# Mutating an antibody Fv against an acyl carrier protein

The site on this Comamonadaceae acyl carrier protein posed a problem of mixed chemistry. Exposed hydrophobic side chains lay among carboxylates, on helices and adjoining loops, so a binder had to cover nonpolar surface while accommodating nearby negative charge. All structures and binding outcomes here were computed by a prediction model, and nothing was measured in the lab.

Target sequence: MSHPQLPTIQRIISESLLIPADRIALENPIAGLHNIDSLSFEMIIVAMEAESGKSIEPENLMPLKTVGDLADLLNKLKQTS

Starting Fv: VH: QVQLQESGPGLVAPSQSLSITCTVSGFSLTSYGVNWVRQPPGKGLEWLGMIDEFGNEVYNSALKSRLSISKDNSKSQVFLKMNSLHTDDTARYYCARLFRRALDYWGQGTTVTVSS VL: DIVLTQSPASLSASVGETVTITCRASGNIGNSLAWYQQKQGKSPQLLVYYANRLADGVPSRFSGSGSGTQYSLKINSLQPDDFGSYYCQHFSKVITFGGGTKLEIK

The two are predicted to dock like this:
């Protein structure tokens, strides 16, 4: 099952957390990712903003629970025109 | 409306322990980290440590051996404990919310005086 | 750890003047720099984050700038209510504060 943003979100998370990209799956809880903390999570968000060219508003951060939620948010940001 | 409120003992004797509670409202402790900062009378701001939204604890290295930060997400409370108090620990103690690498909301602070 | 050096340590200026406070970092900190205002007897209040972004509710006469190791807070058209202390702050793994700048209004 593929997600259009899975390769991109895997790269972003891998670079921010220093973990192998192929260990990152859509069902993974964000809070369960190795090396996750406030700084690395903010690095992920900033990288998603750079990738999409859009700002991510604070209210869009509160519902995020899984890697899939990050991928969905990134996909939505790229589709806004 | 985001609020943080510190509650502490006021006066404490040297060599005893300090416990301060930060009660938060208007946000979840699973979404934002909370930091502890103190200010001795007439002096600048000193960061003590934080507990982040994922439960990671980070401490000022100079104070780490005496500090413990914990939280109860369901009660919206963050706890600071400092052992082996000296008179130099007299200060106003603040809790503050971390957002975008800054402390965007602060409590009013609670004054702790260490005296004998 | 990064050391932040603020200058000047104190400053007096008249209402209506433009003032600039500086913060120098001991190493490159990118945009990880914030500014706070603290009025006497009150909690600090966030003015600027990410070096140049105004916090909500902060008047546009405040502005932050800088990159690398040199950062500035500028206050245009100084108001009587602007007196107090100003602190810069860096966040990485830890938080560090500058030593502060006391602004007195003539």
């Amino acid at each position: 099952m593929s997600h259009p943003q899975l390769p991109t979100i895997q790269r972003i998370i891998s670079e921010s957390l220093l973990i192998p990209a192929d260990r990152i799956a859509l069902e993974n809880p964000i809070a369960g990712l190795h090396n996750i903390d406030s700084l690395s999570f903010e690095m992920i968000i900033v990288a998603m903003e750079a990738e999409s060219g859009k700002s991510i508003e604070p209210e869009n951060l509160m519902p995020l629970k899984t890697v899939g939620d990050l991928a969905d948010l990134l996909n939505k940001l790229k589709q806004t025109s | 409306q985001v609020q943080l409120q510190e509650s502490g003992p006021g006066l404490v004797a040297p060599s005893q322990s300090l416990s301060i509670t930060c009660t938060v409202s208007g946000f979840s402790l699973t979404s934002y980290g909370v930091n502890w900062v103190r200010q001795p009378p007439g002096k600048g701001l000193e960061w003590l440590g934080m507990i982040d939204e994922f439960g990671n604890e980070v401490y000022n290295s100079a104070l780490k051996s005496r500090l413990s930060i914990s939280k109860d997400n369901s009660k919206s409370q963050v706890f600071l404990k400092m052992n082996s108090l000296h008179t130099d620990d007299t200060a106003r103690y603040y809790c503050a919310r971390l957002f975008r690498r800054a402390l965007d909301y602060w409590g009013q602070g609670t004054t702790v005086t260490v005296s004998s | 750890d990064i050391v932040l050096t603020q200058s000047p340590a104190s400053l007096s200026a008249s209402v209506g003047e433009t003032v600039t406070i500086t913060c120098r970092a001991s190493g490159n900190i990118g945009n990880s720099l914030a500014w706070y205002q603290q009025k006497q007897g009150k909690s600090p209040q966030l003015l600027v984050y990410y070096a140049n972004r105004l916090a909500d509710g902060v008047p546009s006469r405040f502005s932050g700038s800088g990159s690398g190791t040199q950062y500035s807070l500028k206050i245009n058209s100084l108001q009587p209510d602007d007196f107090g202390s100003y602190y810069c702050q860096h966040f990485s793994k830890v938080i560090t504060f500058g030593g502060g700048t006391k602004l007195e209004i003539k």

The prefixes H: and L: mark the antibody's heavy and light chains, and unprefixed residues belong to the target. Numbering is sequential along each chain and follows no antibody scheme.

In the starting model, CDR-H2 lay against S38, the I36–D37 loop and nearby hydrophobic residues, while CDR-H3 reached E42 and P58. L:Y50 hydrogen-bonded to E42, and L:F91 rested on L39. Each trial was built on the running best and compared with it.

## Trial 1: H:R101→S/L:I95→V

H:R101 in CDR-H3 lay against E42 and formed a salt bridge with it, whereas L:I95 in CDR-L3 had no persistent target contact. With both mutations, the modelled interaction got stronger, and this design became the running best.

H:S101 hydrogen-bonded to E42 through both side chain and backbone, and L:V95 made no lasting contact. A small residue may have let the loop approach the carboxylate closely, although neither mutation was tested alone.

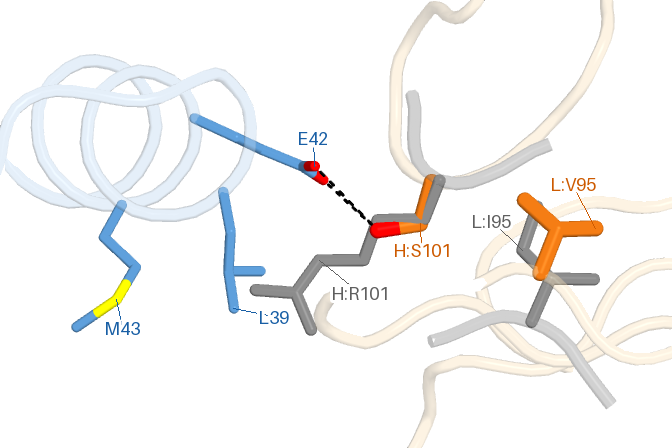
H:R101→S/L:I95→V with L39, E42 and M43; in the close-ups, old side chains are gray, new ones orange and target residues blue. Here and below, any dashes link polar atoms that lie close in one sampled model; the text goes by what most predictions agree on, which may be fewer bonds.

## Trial 2: H:F99→D

The ring of H:F99 in CDR-H3 rested on P58 and L61. Predicted affinity decreased with aspartate, and the mutation was dropped.

H:D99 found no stable partner, and H:R100 lost its hydrogen bond to the I56 backbone. A carboxylate was probably costly to place beside a nonpolar patch bordered by E57.

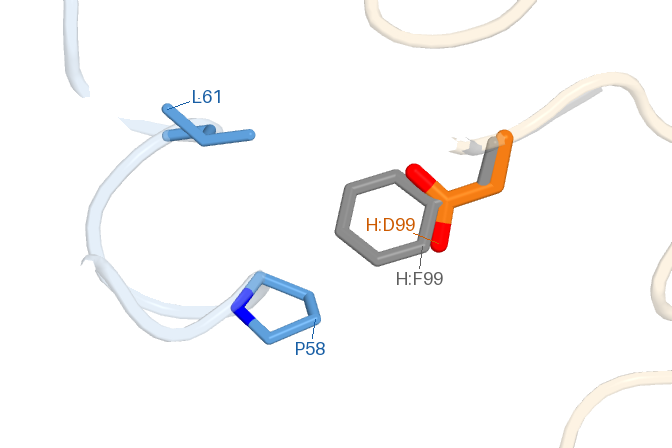
H:F99→D with P58 and L61.

## Trial 3: H:F99→S

Serine next replaced the same ring over P58 and L61. This was predicted to be tolerated, with no clear gain, so the running best stood.

H:S99 only grazed P58, but H:R100 gained a salt bridge to E57 and contact with P58, and L:K93 settled against L39. These gains may have offset the lost packing. The comparison suggested that aspartate's charge had mattered more than the missing ring.

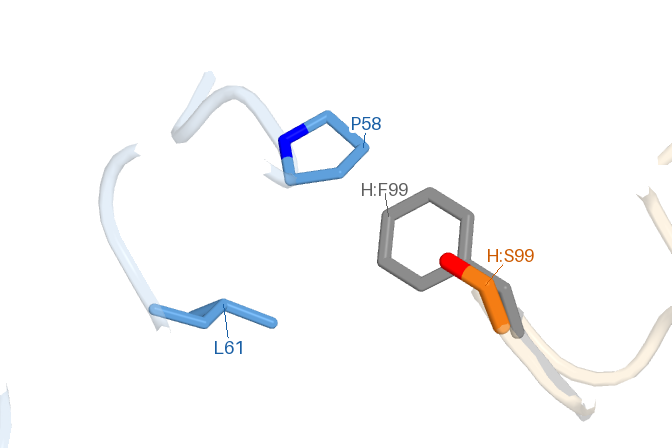
H:F99→S with P58 and L61.

## Trial 4: H:R100→L

H:R100 in CDR-H3 formed a salt bridge with E49 and a hydrogen bond to the I56 backbone. Leucine left predicted affinity about level and was not adopted.

H:L100 lay against I45, H:Y32 gained contact with P58 and M62, and H:F99 reached E57, while H:E53 lost its packing against S38. Added packing apparently compensated for the arginine's polar bonds.

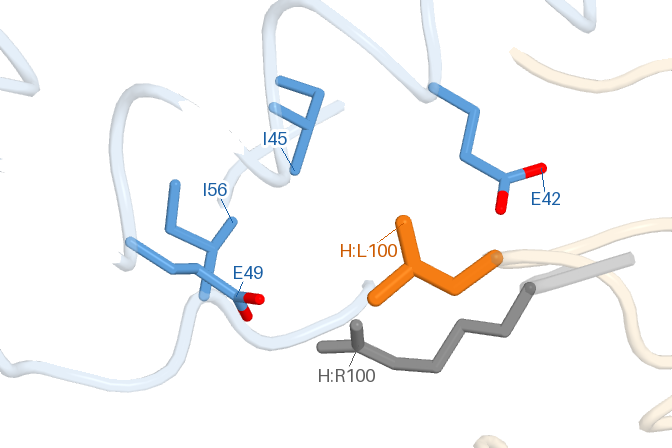
H:R100→L with E42, I45, E49 and I56.

## Trial 5: H:E53→S

H:E53 in CDR-H2 lay against S38 and hydrogen-bonded to it. The modelled interaction became much weaker with serine, and glutamate stayed.

H:S53 made only glancing contact with S38, although H:D52 gained a hydrogen bond to that residue. Serine may have been too short to fill the space, but the contacts did not account for so large a loss.

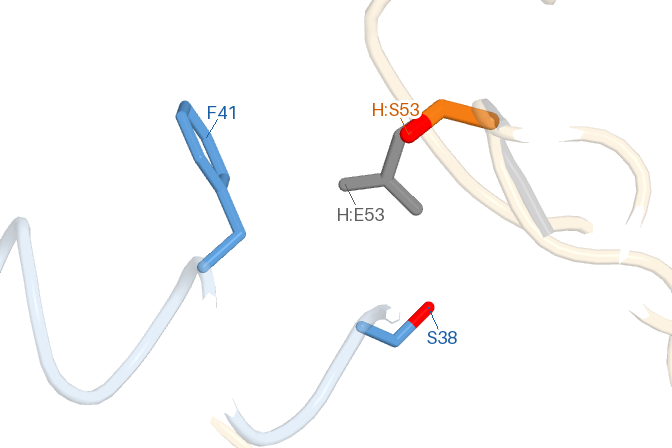
H:E53→S with S38 and F41.

## Trial 6: H:S28→D

H:S28 in CDR-H1 just brushed M62. Aspartate made essentially no difference to the modelled interaction and was not carried forward.

H:D28 brushed M62 in the same way. At this edge of the interface, the new charge could probably remain in water.

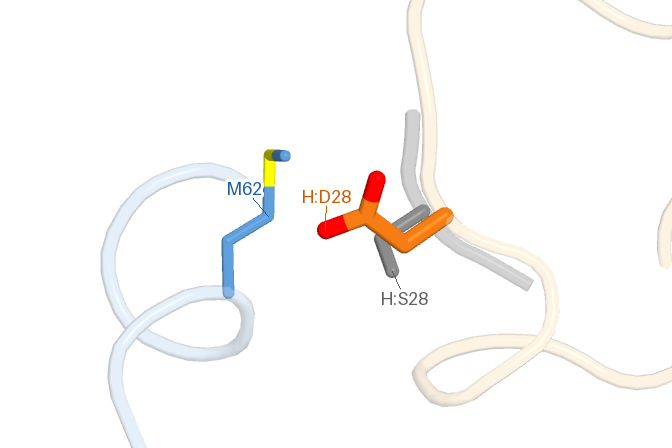
H:S28→D with M62.

## Trial 7: H:R100→H

Histidine replaced the arginine that bridged to E49 and bonded to the I56 backbone. The variant was inferior by the computed score, so arginine remained.

H:H100 made only faint contact with E42 and I56. Shorter than arginine and mostly uncharged at neutral pH, it seemed to supply neither arginine's polar reach nor leucine's packing on I45.

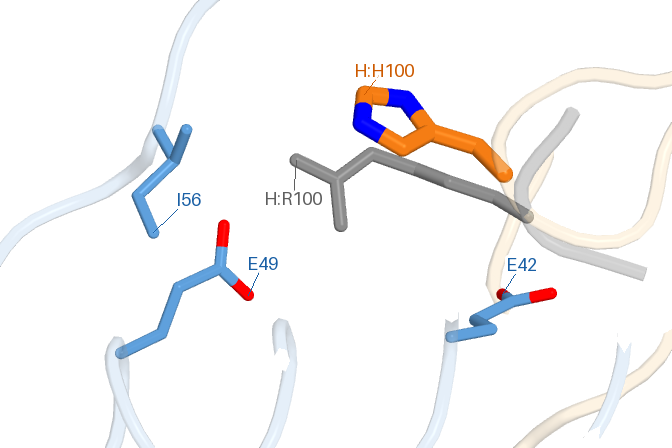
H:R100→H with E42, E49 and I56.

## Trial 8: H:D52→G

H:D52 in CDR-H2 sat against S38 and hydrogen-bonded to its backbone. Glycine was predicted to be severely damaging and was rejected.

The model could no longer place the antibody with confidence, so new contacts could not be read. A carboxylate is well suited to accept a bond from an exposed backbone NH near the start of a helix. Glycine probably removed such an anchor and may also have loosened the loop.

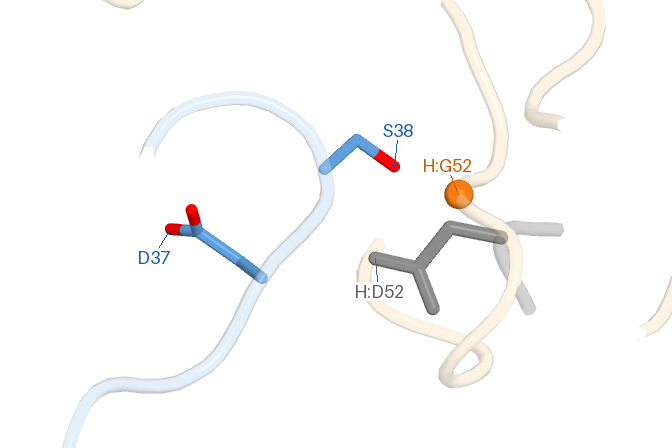
H:D52→G with D37 and S38.

## Trial 9: H:G33→L/H:S101→D

H:G33 in CDR-H1 lightly touched S38, and H:S101 hydrogen-bonded to E42. Predicted affinity decreased sharply for the pair, and neither mutation was kept.

No reliable binding pose emerged. Leucine may have crowded the space near S38, and aspartate may have repelled E42, but the two effects could not be separated.

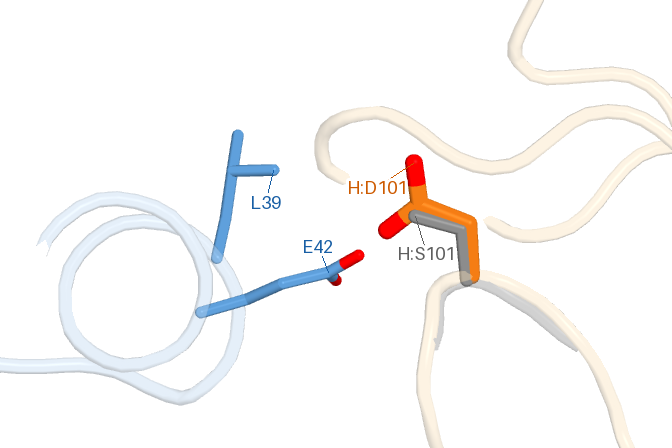
H:S101→D with L39 and E42, the variant overlaid on the earlier design's pose.

## Trial 10: H:G33→D/H:R100→A

This pair altered the glycine beside S38 and the arginine that engaged E49 and I56. It was far inferior by the computed score and was discarded.

Placement on the target was again uncertain. Alanine offered little in exchange for arginine's bonds, and aspartate added bulk and charge near S38. Both pairs that replaced H:G33 fared badly, suggesting little room there, though that position was never changed alone.

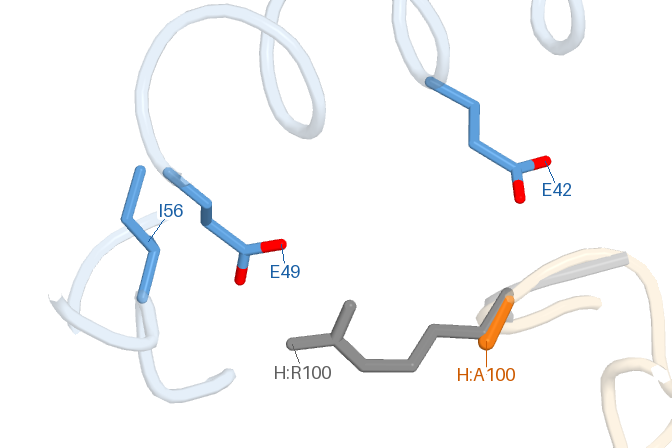
H:R100→A with E42, E49 and I56, the variant overlaid on the earlier design's pose.

## Trial 11: H:F54→V

H:F54 in CDR-H2 nestled among I30, A31, I36, D37 and F41. Valine made the modelled interaction much weaker, and the running best was unchanged.

The prediction did not settle on a trustworthy pose. Valine is hydrophobic, but its short, branched side chain probably could not span the surface that the ring had covered.

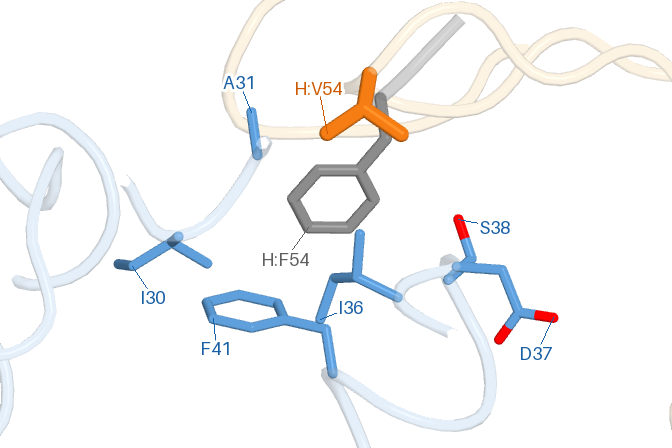
H:F54→V with I30, A31, I36, D37, S38 and F41, the variant overlaid on the earlier design's pose.

## Trial 12: H:F54→R

Arginine then replaced the same ring in its largely nonpolar niche. Predicted affinity decreased steeply, so phenylalanine stayed.

This variant also lacked a dependable pose. Arginine had ample length, but its charge probably suited the isoleucines and F41 poorly, even with D37 nearby. Together, the two substitutions suggested a need for both size and hydrophobicity.

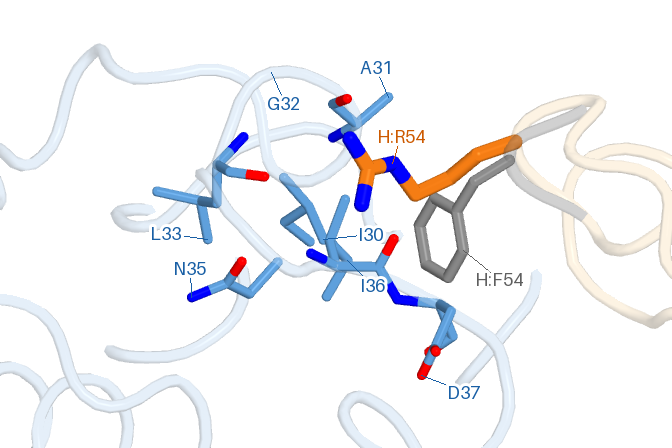
H:F54→R with I30, A31, G32, L33, N35, I36 and D37, the variant overlaid on the earlier design's pose.

## Trial 13: H:N56→H

H:N56 in CDR-H2 hydrogen-bonded to the backbone of I36. The model predicted histidine to be highly damaging, and it was set aside.

H:H56 leaned on D37 without making that bond, and H:D52 lost its packing against S38. The bulkier ring probably could not reproduce the amide's geometry and may have disturbed the neighbouring anchor.

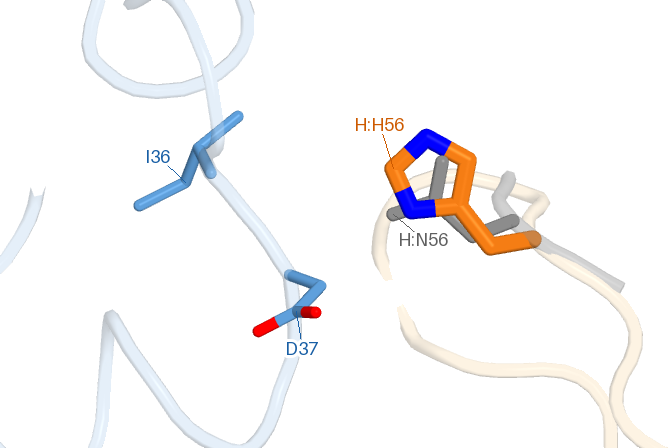
H:N56→H with I36 and D37.

## Trial 14: H:E53→Q

Glutamine replaced the glutamate that packed and hydrogen-bonded against S38. The mutation was predicted to be advantageous and joined the running best.

H:Q53 only skimmed S38 and F41. H:Y32 gained contact with M62, and H:R100 exchanged its I56 bond for packing and a salt bridge at E42, while H:S101 lost its bonds to E42. These mixed changes gave no clear explanation. Glutamine may have helped by removing a negative charge near an acidic target while keeping the length that serine lacked.

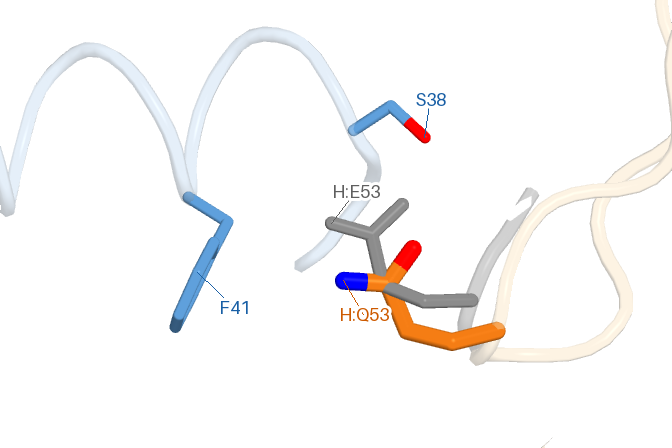
H:E53→Q with S38 and F41.

## Trial 15: H:Y32→F

H:Y32 in CDR-H1 rested on M62. With its hydroxyl removed, the modelled interaction got much stronger, giving a new running best.

H:F32 covered P58, L61 and M62, and both H:S28 and H:S31 closed onto M62. H:R100 left E42 and I45 and regained its bond to the I56 backbone. With no hydroxyl to keep hydrated, the ring could probably settle further onto the nonpolar patch and draw CDR-H1 with it.

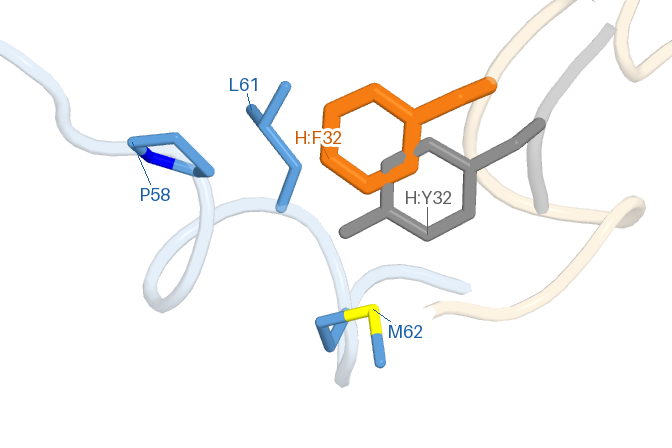
H:Y32→F with P58, L61 and M62.

## Trial 16: H:F99→L

H:F99 now lay against E57, P58 and L61. Leucine came out about equal by the computed score, and phenylalanine was retained.

H:L99 packed against P58 alone. As with serine, the ring appeared dispensable, and here H:F32 may have covered the patch well enough.

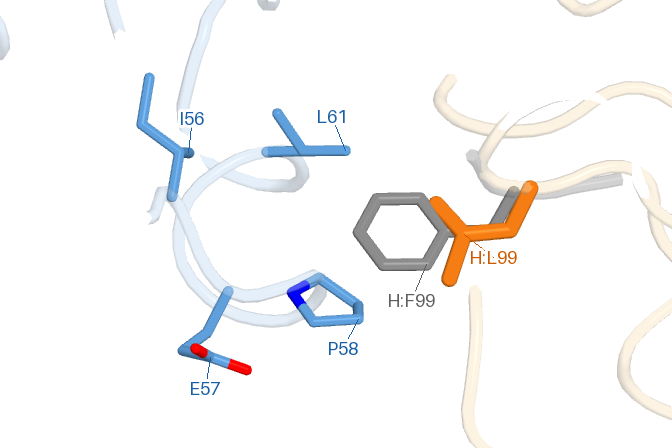
H:F99→L with I56, E57, P58 and L61.

## Trial 17: H:T30→V/H:D52→K

H:T30 in CDR-H1 had marginal contact with K65, while H:D52 still sat against S38 and bonded to its backbone. The pair caused a large decrease in predicted affinity and was not kept.

The resulting pose was too uncertain to interpret. Lysine cannot accept a hydrogen bond as aspartate does, and the glycine result made position 52 the likelier cause, although a contribution from H:V30 could not be excluded.

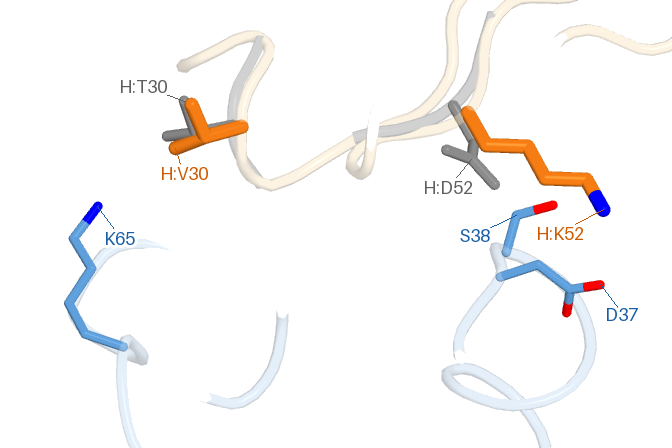
H:T30→V/H:D52→K with D37, S38 and K65, the variant overlaid on the earlier design's pose.

## The final design

The best design overall came from trial 15 and carried H:Y32→F/H:E53→Q/H:R101→S/L:I95→V. It was far superior to the start by the computed score, and its interface was predicted with confidence.

Final Fv: VH: QVQLQESGPGLVAPSQSLSITCTVSGFSLTSFGVNWVRQPPGKGLEWLGMIDQFGNEVYNSALKSRLSISKDNSKSQVFLKMNSLHTDDTARYYCARLFRSALDYWGQGTTVTVSS VL: DIVLTQSPASLSASVGETVTITCRASGNIGNSLAWYQQKQGKSPQLLVYYANRLADGVPSRFSGSGSGTQYSLKINSLQPDDFGSYYCQHFSKVVTFGGGTKLEIK

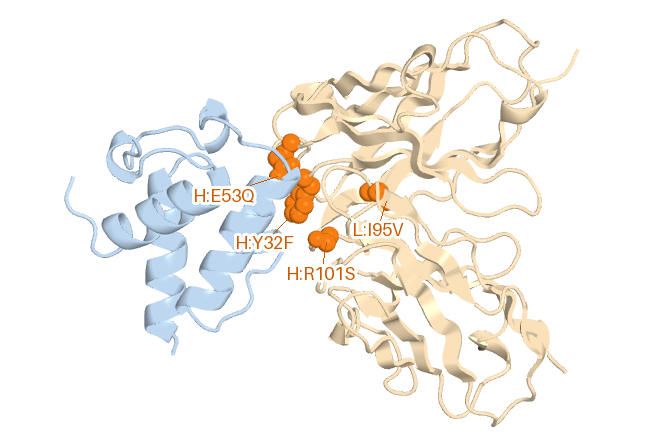
The whole final complex, with the target pale blue, the binder pale orange and side chains that differ from the start as orange spheres.

## What this target wants from a binder

The predictions favored two phenylalanines on separate hydrophobic patches: H:F54 among I30, A31, I36 and F41, and H:F32 across P58, L61 and M62. Between the patches, they favored compact polar groups bonded to the target backbone, with H:D52 at S38 and H:N56 at I36. Position H:53 did best with the length and neutrality of glutamine.

CDR-H3 appeared more permissive. H:99 tolerated the uncharged residues tried, and H:100 took either arginine, which finally engaged I56 and E57, or leucine against I45. H:S101 hydrogen-bonded to E42, though its benefit was seen only alongside L:V95. The light chain added L:Y50 at E42, L:F91 on L39 and a salt bridge from L:K93 to D37, none of them tested by mutation.

The predictions argued against a small or charged residue at H:54, a hydroxyl on the H:32 ring, serine at H:53, histidine at H:56 or H:100, and loss of H:D52. Less certainly, they favored leaving H:G33 alone. Negative charge was favored where it met the S38 backbone and tolerated at the rim, but was best avoided at H:99, beside the nonpolar surface of P58 and L61.